# Reading a Nanobody Interface on a CHRD Domain, Substitution by Substitution

The target is a CHRD domain-containing protein from Erythrobacteraceae.

Target sequence: MRQFQNLARTSLVAASALALSACASYSANDPLDFGTRLAADLDGANEVPKLGDPDGSGDFLAALNAEGRMCYEMEARGTDLITAAHIHEGAAGVAGGVAAPLITPQLGQRANACTEIDAGLAQRILDNPGGFYVNLHNADYPAGAIRGQLRIVE

Starting nanobody: QVQLVESGGGLVQAGGSLRLSCAASGSISSINFMGWYRQAPGKQRELVATIRLDGKTMYADSVKGRFTISRDNAKNTVYLQMNSLKPEDTAVYYCRHKQFYGYTSTVYWGQGTQVTVSS

Backbone model:
């Protein structure tokens, strides 16, 4: 019994180190490998009715299933601090209402998150991704600094 | 601090060409956003062209196909090649540079260079 408890203590230390490394590795490698993959190319030129940030660009990548699970990543470049990010319902050239909130990226960082959206919304996005857009807002561009329509990829 | 010096403006006949240069000096970061704006008499300053760090460009519709922005990173210099010039292109052309300091940016302007296109 005493030797087994000592072996259990040593095994617990080794197992915890290995388990943490394995879990982190799997999560980092493939957060978007499910459902339908979506992308948007974000640009200040795409904002309406007024142009967004002329220096601003970014990207958005997501995986979305019909049940409303969405995992996504995005980055903004050439903008001041982002204060809000959304999916909006609106075709290209149309300013539409907020459909879902997103987390905000920090300058020089990619934002990463998983969230649950309404299943009815998920179905509408999957049926017509180009009728929805991602945009990022900041103090200089409260209506939107950079914007891009969703599209299905791969 | 950043200083911008424009050059290459002048008088040209319609259909002619000019090449503007803007040299940036001082405390230039490796991440910068440069572009050209212009202001005609009695009008607001308007975007002409921008170039981003990744090389992506944006042009005003009025100059698309006639103007080309380019950059020489080794010289911290941005260029505007202006072809097929029209009298409507007559303006003071300003170089603009945006540089980040932490999470906020500062926009720097040159003094401007006059472009005059005669009929």
């Amino acid at each position: 019994m005493r030797q087994f408890q000592n072996l259990a203590r040593t095994s617990l230390v080794a197992a915890s180190a290995l388990a943490l490394s394995a879990c982190a590795s799997y999560s980092a490698n493939d957060p978007l490998d499910f459902g339908t993959r979506l992308a948007a190319d974000l640009d200040g030129a795409n904002e309406v009715p007024k142009l967004g940030d002329p220096d601003g660009s970014g990207d958005f990548l997501a995986a979305l299933n019909a049940e409303g699970r969405m995992c996504y990543e995005m980055e903004a470049r050439g903008t001041d601090l982002i204060t809000a990010a959304h999916i909006h319902e609106g075709a290209a050239g149309v300013a539409g209402g907020v459909a879902a909130p997103l987390i905000t990226p920090q300058l020089g960082q990619r934002a990463n998150a998983c969230t649950e959206i309404d299943a009815g919304l998920a179905q509408r996005i999957l049926d017509n991704p180009g009728g929805f857009y991602v945009n990022l807002h900041n103090a200089d561009y409260p209506a939107g600094a950079i914007r891009g329509q969703l599209r299905i990829v791969e | 601090q950043v200083q911008l010096v424009e050059s290459g403006g002048g008088l040209v006949q319609a259909g002619g060409s000019l090449r503007l240069s803007c040299a940036a000096s001082g405390s230039i970061s490796s991440i910068n956003f440069m572009g050209w704006y212009r202001q005609a008499p009695g009008k607001q300053r308007e975007l002409v062209a921008t170039i981003r760090l990744d090389g992506k460009t944006m042009y005003a519709d009025s100059v698309k196909g006639r103007f080309t922005i380019s950059r020489d990173n080794a010289k911290n210099t941005v260029y505007l090649q202006m072809n097929s010039l029209k009298p409507e292109d007559t303006a003071v052309y300003y170089c603009r540079h945006k540089q980040f300091y932490g999470y906020t940016s500062t926009v720097y302007w040159g003094q401007g260079t006059q472009v005059t296109v005669s009929s």

Nothing here has been measured in a laboratory: the structures are computed, and each effect is called from a structure prediction model's own score for the interface.

## CDR2 and CDR3: positions 53 and 98

Round 1 tests L53D, in the nanobody's CDR2 loop. Residues are numbered sequentially along each chain. In the starting model, the nanobody's Leu53 has no steady contact with the target, so the substitution swaps a greasy side chain for a negatively charged one at a position that is not visibly working. Measured against the starting design, the variant is predicted to outperform it, and L53D is carried forward into the reference. The new Asp53 makes no steady target contact either. The one recorded gain is elsewhere, where the nanobody's framework residue Leu47 now rests against the target's Pro54. The contacts at position 53 do not explain the improvement, and the Leu47 contact is at most a partial clue.

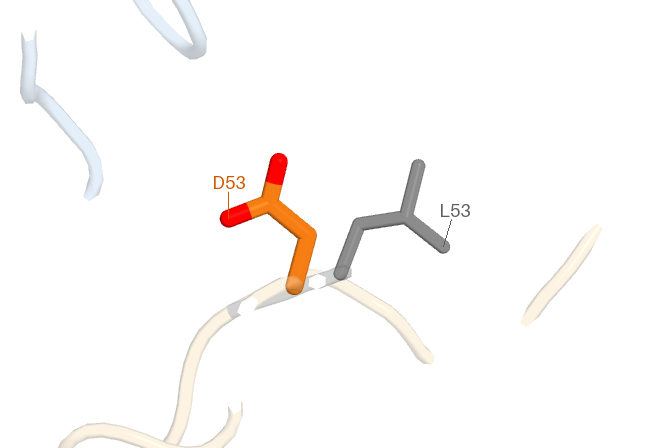
Close-up of L53D, with the old side chain in gray and the new one in orange; any target residues would be blue, but none lies close enough to be drawn. In every panel, a dashed line is a polar contact in that particular model; only those that persist from model to model count as bonds in the text.

Round 2 tests K98Q, in CDR3. The nanobody's Lys98 is busy: it forms salt bridges with the target's Asp53 and Asp55, lies against Asp55, and hydrogen-bonds to the backbone of the target's Gly78. Glutamine is polar and somewhat similar in shape, but it carries no charge. The annotation for K98Q is affinity-reducing, by a large predicted margin, so the reference keeps Lys98. The model no longer places the variant with confidence, which leaves no new contacts to interpret. The likely reason is charge: glutamine can still hydrogen-bond, but it cannot form a salt bridge with two aspartates.

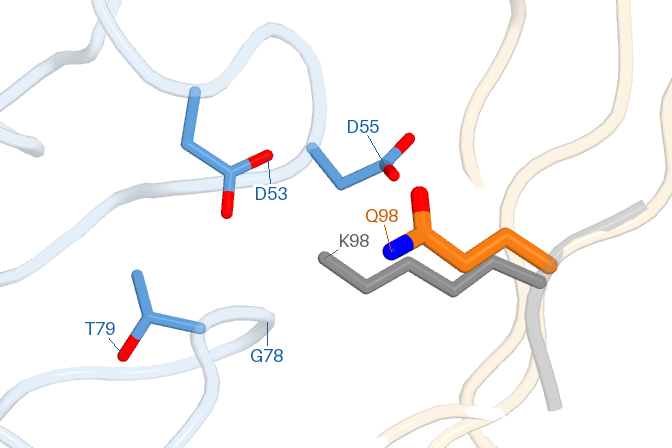
Close-up of K98Q, laid onto the earlier design's pose, with the target's Asp53, Asp55, Gly78 and Thr79.

## Across all three loops: positions 33, 52 and 104

Round 3 makes three changes at once: F33H + R52K + T104I. In the reference, the nanobody's Phe33 (CDR1) sits against the target's Asp55 and Gly78. Arg52 (CDR2) forms a salt bridge with the target's Asp43 and hydrogen-bonds to the backbone of Gly56. Thr104 (CDR3) only grazes the target's Asp80. For the set as a whole, the predicted direction of binding is upward, and all three substitutions join the reference.

The new His33 hydrogen-bonds to the target's Asp55 and stays in contact with it. Lys52 keeps the salt bridge with Asp43 and lies against Asp55 and Gly56, while Ile104 has no steady target contact. Around them, the nanobody's Thr50 meets the target's Pro54, and Met58 reaches Gly44. There are costs too. The nanobody's Asp54 now sits near the target's Asp43, a pairing of like charges; Lys56 loses its salt bridge with Asp43; and Lys98 gives up its links to the target's Asp53 and Gly78. A polar ring facing an aspartate is a plausible help, but the three changes arrive together, so none can be credited alone.

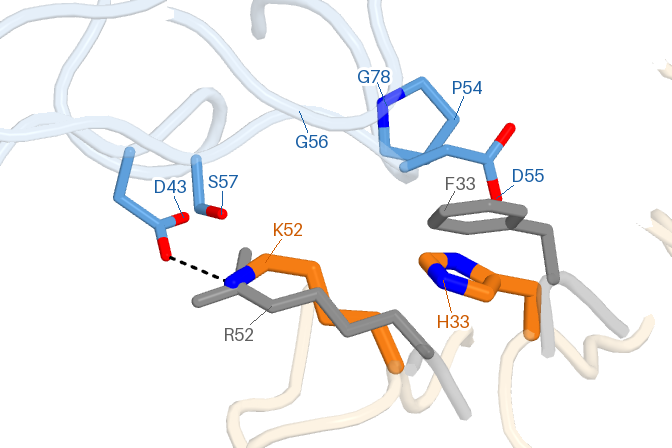
Close-up of F33H and R52K, with the target's Asp43, Pro54, Asp55, Gly56, Ser57 and Gly78.

## The far side of CDR2: positions 58 and 54

Round 4 tests M58Y. The nanobody's Met58 nestles among the target's Gly44, Ala45, Leu51 and Pro54, a mostly small and nonpolar group. Tyrosine offers a larger, rigid aromatic ring with a polar hydroxyl. Set beside the reference, M58Y is predicted to underperform it by a wide margin, and Met58 stays.

Tyr58 keeps only Ala45 and Leu51, and the whole modelled pose shifts. Some contacts appear in the move: Lys98 regains its salt bridge with the target's Asp53 and its hydrogen bond to the backbone of Gly78, and Phe100 meets Thr79. Others go, including the hydrogen bond from His33 to the target's Asp55 and the contact between Thr50 and Pro54. A reasonable inference is that the bulkier, stiffer ring fits this spot less well than flexible methionine does.

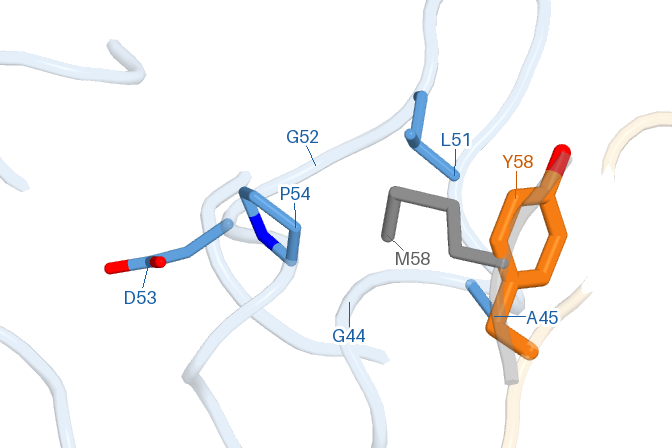
Close-up of M58Y, with the target's Gly44, Ala45, Leu51, Gly52, Asp53 and Pro54.

Round 5 tests D54E. The nanobody's Asp54 has one notable neighbor, the target's Asp43, and both are negative. Glutamate keeps the charge on a slightly longer side chain. The annotation here is affinity-neutral: the predicted strength is about the same, and the reference is unchanged. Glu54 has no steady target contact, so the close pairing of like charges is gone, and Lys52 gains a hydrogen bond to the backbone of the target's Gly56. On paper both changes look favorable, yet no predicted gain follows. The unfavorable pairing was probably costing little.

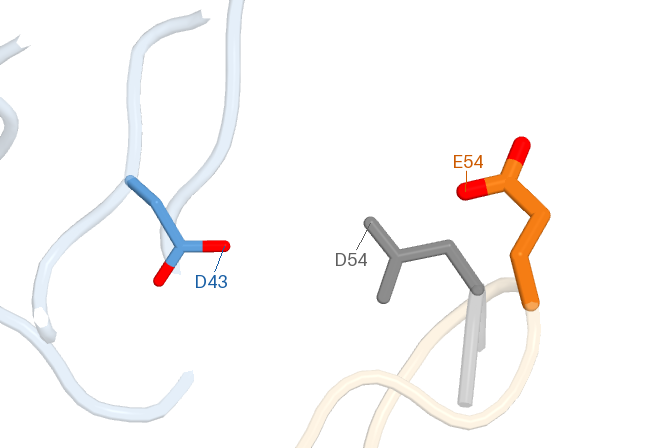
Close-up of D54E, with the target's Asp43.

## The CDR3 tip: positions 103 and 100

Round 6 tests Y103T. In the reference, the nanobody's Tyr103 rests against the target's Gly108. Threonine is much smaller and has no ring. The predicted direction for binding is none: the variant scores about level, and Tyr103 is retained. Thr103 touches the neighboring Leu107 instead. One modest contact replaces another, which suggests that this position does not depend on a large aromatic side chain.

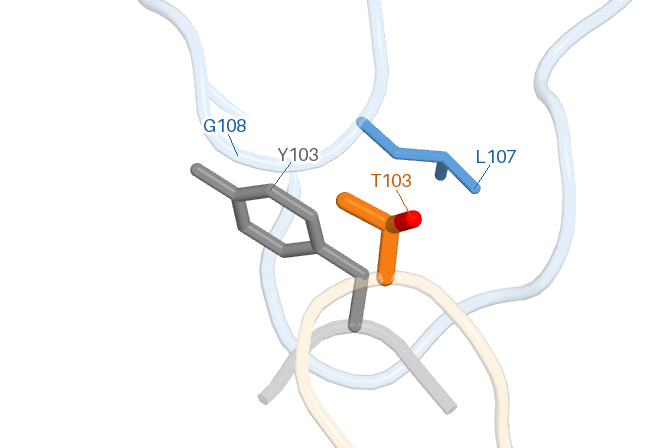
Close-up of Y103T, with the target's Leu107 and Gly108.

Round 7 tests F100V, also in CDR3. The nanobody's Phe100 lies against the target's Gly78. Valine is nonpolar as well, but smaller and without a ring. In standing, the variant is predicted to underperform the reference, so Phe100 stays. Val100 has no steady contact with the target. Elsewhere, Lys52 gains a hydrogen bond to the backbone of Gly56, and the nanobody's Asp54 moves out of its close pairing with the target's Asp43, but neither change makes up the difference. Valine is probably too small to fill the space that phenylalanine occupies over the glycine.

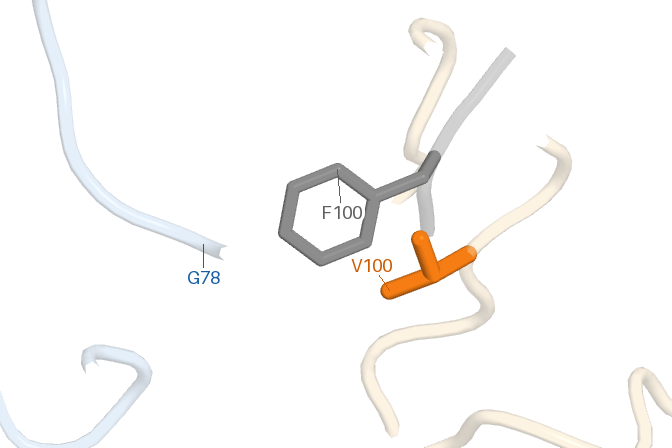
Close-up of F100V, with the target's Gly78.

## CDR1 and the start of CDR3: positions 34 and 96

Round 8 tests M34R. The nanobody's Met34, in CDR1, has no steady target contact, and the substitution brings in a long, positively charged side chain. M34R is annotated as affinity-enhancing in the prediction, and it becomes part of the reference. Arg34 does not make a steady target contact either. Nearby, Lys52 trades its contact with the target's Gly56 side for a hydrogen bond to that residue's backbone, and the like-charge pairing between the nanobody's Asp54 and the target's Asp43 disappears. Those same two changes accompanied D54E and F100V, neither of which is predicted to help, so they are not a sufficient explanation. The contacts leave this gain unexplained.

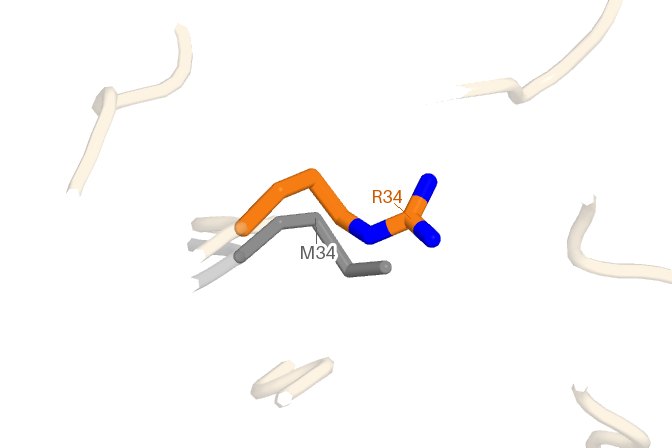
Close-up of M34R, where no target residue lies close enough to be drawn.

Round 9 tests R96H. The nanobody's Arg96, in CDR3, forms a salt bridge with the target's Asp55. Histidine is shorter and, near neutral pH, mostly uncharged. The predicted direction for binding is downward, and the reference keeps Arg96. His96 has no steady target contact, so the salt bridge is lost with nothing replacing it at this position. Loss of reach and of dependable positive charge is the likely cause.

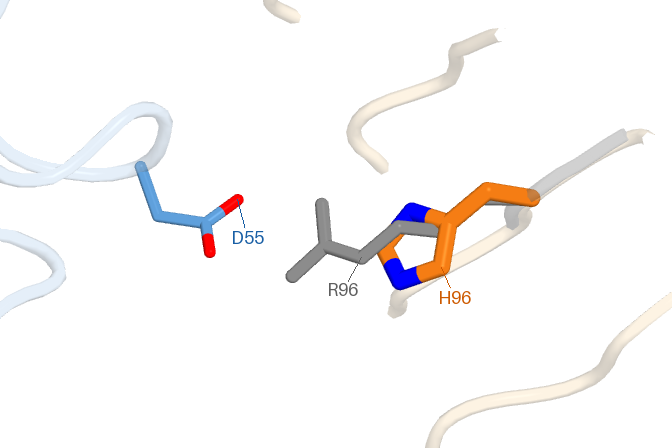
Close-up of R96H, with the target's Asp55.

## The CDR2 edge: positions 59 and 50

Round 10 tests Y59N. The nanobody's Tyr59 only skims the target's Leu51. Asparagine is smaller, polar and not aromatic. Against the reference, the variant is predicted to match it, and Tyr59 remains. Asn59 has the same slight contact with Leu51. With so little contact to lose, a neutral result is unsurprising.

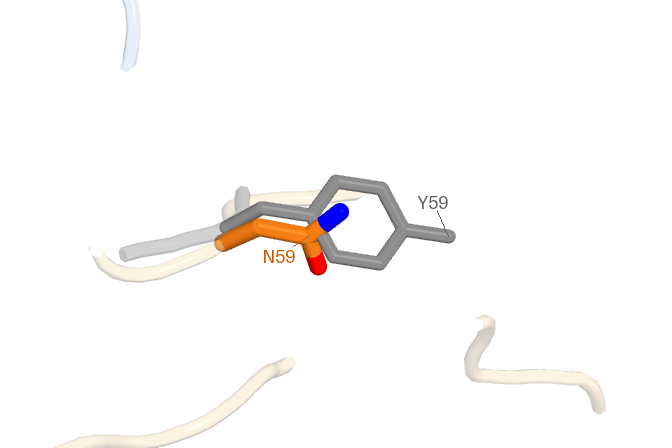
Close-up of Y59N, where no target residue lies close enough to be drawn.

Round 11 tests T50N. The nanobody's Thr50 rests against the target's Pro54, and asparagine adds a longer, more polar side chain. The annotation is affinity-neutral, again as a prediction, so Thr50 stays. Asn50 keeps the contact with Pro54 and adds a hydrogen bond to its backbone, while the nanobody's Leu47 loses its own contact with Pro54. The gain and the loss may roughly cancel.

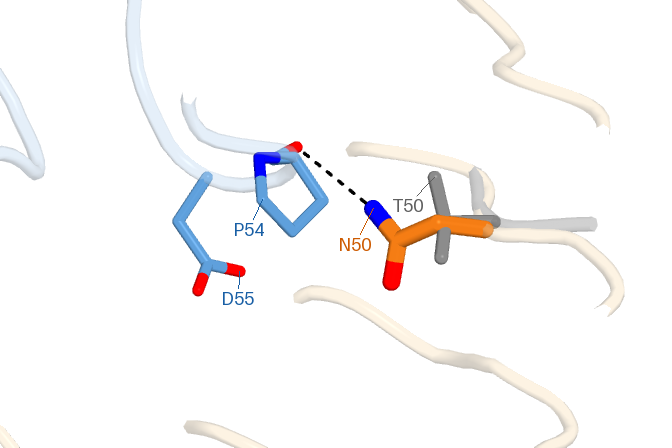
Close-up of T50N, with the target's Pro54 and Asp55.

## The aspartate-facing residues: positions 33, 52 and 98

Round 12 combines H33Q + K52S + K98N. All three nanobody residues face target aspartates. His33 hydrogen-bonds to Asp55 and touches it; Lys52 forms a salt bridge with Asp43, lies against Asp55 and hydrogen-bonds to the backbone of Gly56; Lys98 contacts Asp55 and forms a salt bridge with it. The predicted direction is steeply downward, and none of the three is kept. The model cannot settle on a trustworthy placement, so there are no new contacts to read. Removing two lysines from an acidic surface is a likely contributor, but this round cannot divide the loss among the three.

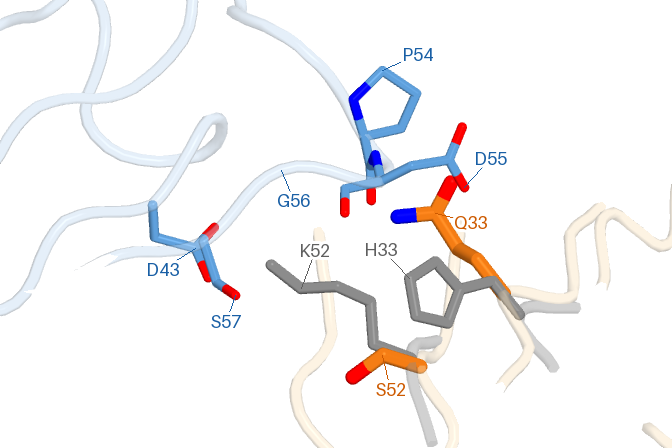
Close-up of H33Q and K52S, laid onto the earlier design's pose, with the target's Asp43, Pro54, Asp55, Gly56 and Ser57.

Round 13 tests K52S alone, with the other two positions left as they are in the reference. Lys52 therefore starts from the same contacts with the target's Asp43, Asp55 and Gly56. The variant is predicted to underperform the reference by a large margin, and Lys52 stays. Ser52 has no steady target contact. The nanobody's Lys56 picks up a salt bridge with Asp43, and Lys98 gains a hydrogen bond to the backbone of Gly78, but these do not compensate. Serine is short and uncharged, so it probably cannot replace what lysine does here. This substitution is enough by itself for a large predicted loss; the shares of H33Q and K98N in the previous round remain unknown.

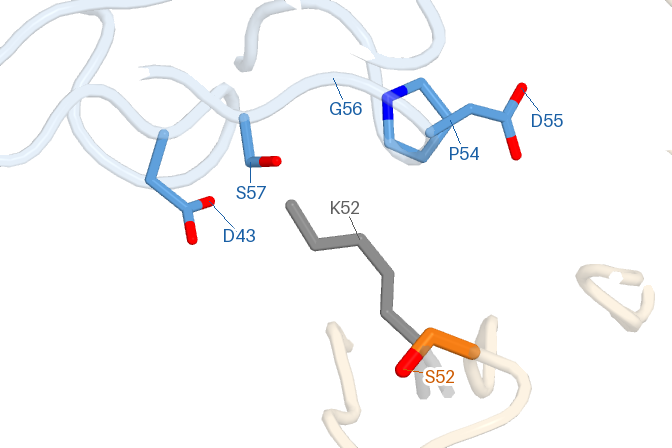
Close-up of K52S, with the target's Asp43, Pro54, Asp55, Gly56 and Ser57.

## Back to positions 59 and 96

Round 14 tests Y59H. The nanobody's Tyr59 has only its faint contact with the target's Leu51, and histidine substitutes a smaller, more polar ring. The annotation is affinity-neutral by prediction, and the reference does not change. His59 has the same faint contact. As with asparagine, the side chain here seems to have little influence.

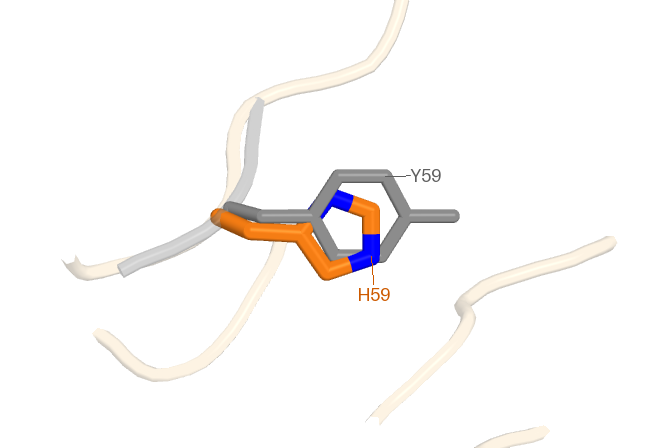
Close-up of Y59H, where no target residue lies close enough to be drawn.

Round 15 tests R96W. Arg96 of the nanobody still holds its salt bridge with the target's Asp55, and tryptophan would put a large, uncharged aromatic in its place. The predicted direction is sharply downward, and Arg96 is kept. The model offers no dependable placement for the variant. Tryptophan cannot form the salt bridge, and its bulk may add to the problem.

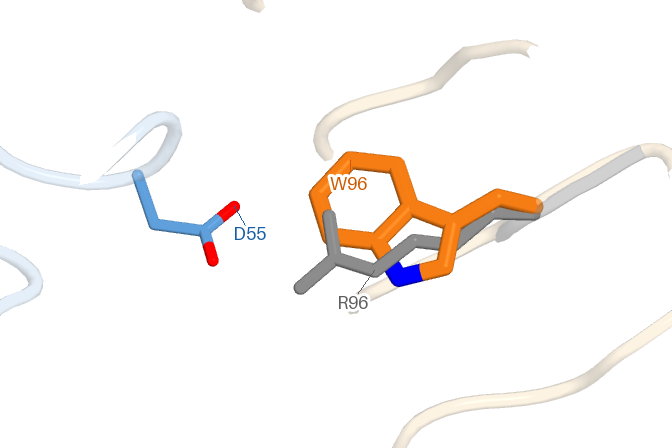
Close-up of R96W, laid onto the earlier design's pose, with the target's Asp55.

The best design is therefore the reference from round 8, carrying L53D, F33H, R52K, T104I and M34R. It is predicted to be far better than the starting nanobody.

Final nanobody: QVQLVESGGGLVQAGGSLRLSCAASGSISSINHRGWYRQAPGKQRELVATIKDDGKTMYADSVKGRFTISRDNAKNTVYLQMNSLKPEDTAVYYCRHKQFYGYISTVYWGQGTQVTVSS

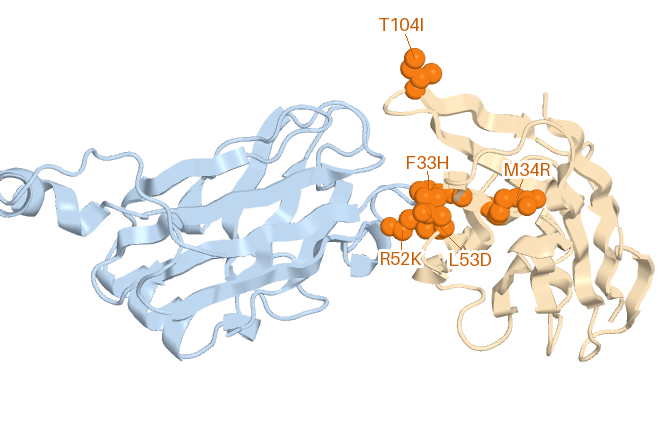
The whole final complex, with the target in pale blue, the nanobody in pale orange and the side chains that differ from the start as orange spheres.

## What this target wants from a binder

The predictions favor positive side chains facing the target's acidic residues. Position 52 needs a long, positively charged residue to reach Asp43: arginine and lysine both do so, while serine is costly. Position 96 favors arginine for Asp55, with histidine worse and tryptophan much worse. Position 98 favors lysine; glutamine is strongly disfavored, and asparagine was tried only in a losing combination.

Between these charges, the interface favors nonpolar side chains that fit. Methionine suits position 58, beside Gly44, Ala45, Leu51 and Pro54, where tyrosine does badly. Phenylalanine suits position 100, over Gly78, where valine falls short. Histidine at position 33 can hydrogen-bond to Asp55, but it arrived with two other changes, so its own value is uncertain.

Positions 50, 54, 59 and 103 tolerate the substitutions tried, which makes them poor places to expect large gains from similar changes. Aspartate at 53 and arginine at 34 are both predicted to help without steady target contact, a reminder that visible contacts do not account for everything. Above all, the predictions advise against giving up the positive charges at 52, 96 and 98, or forcing a bulky ring into position 58.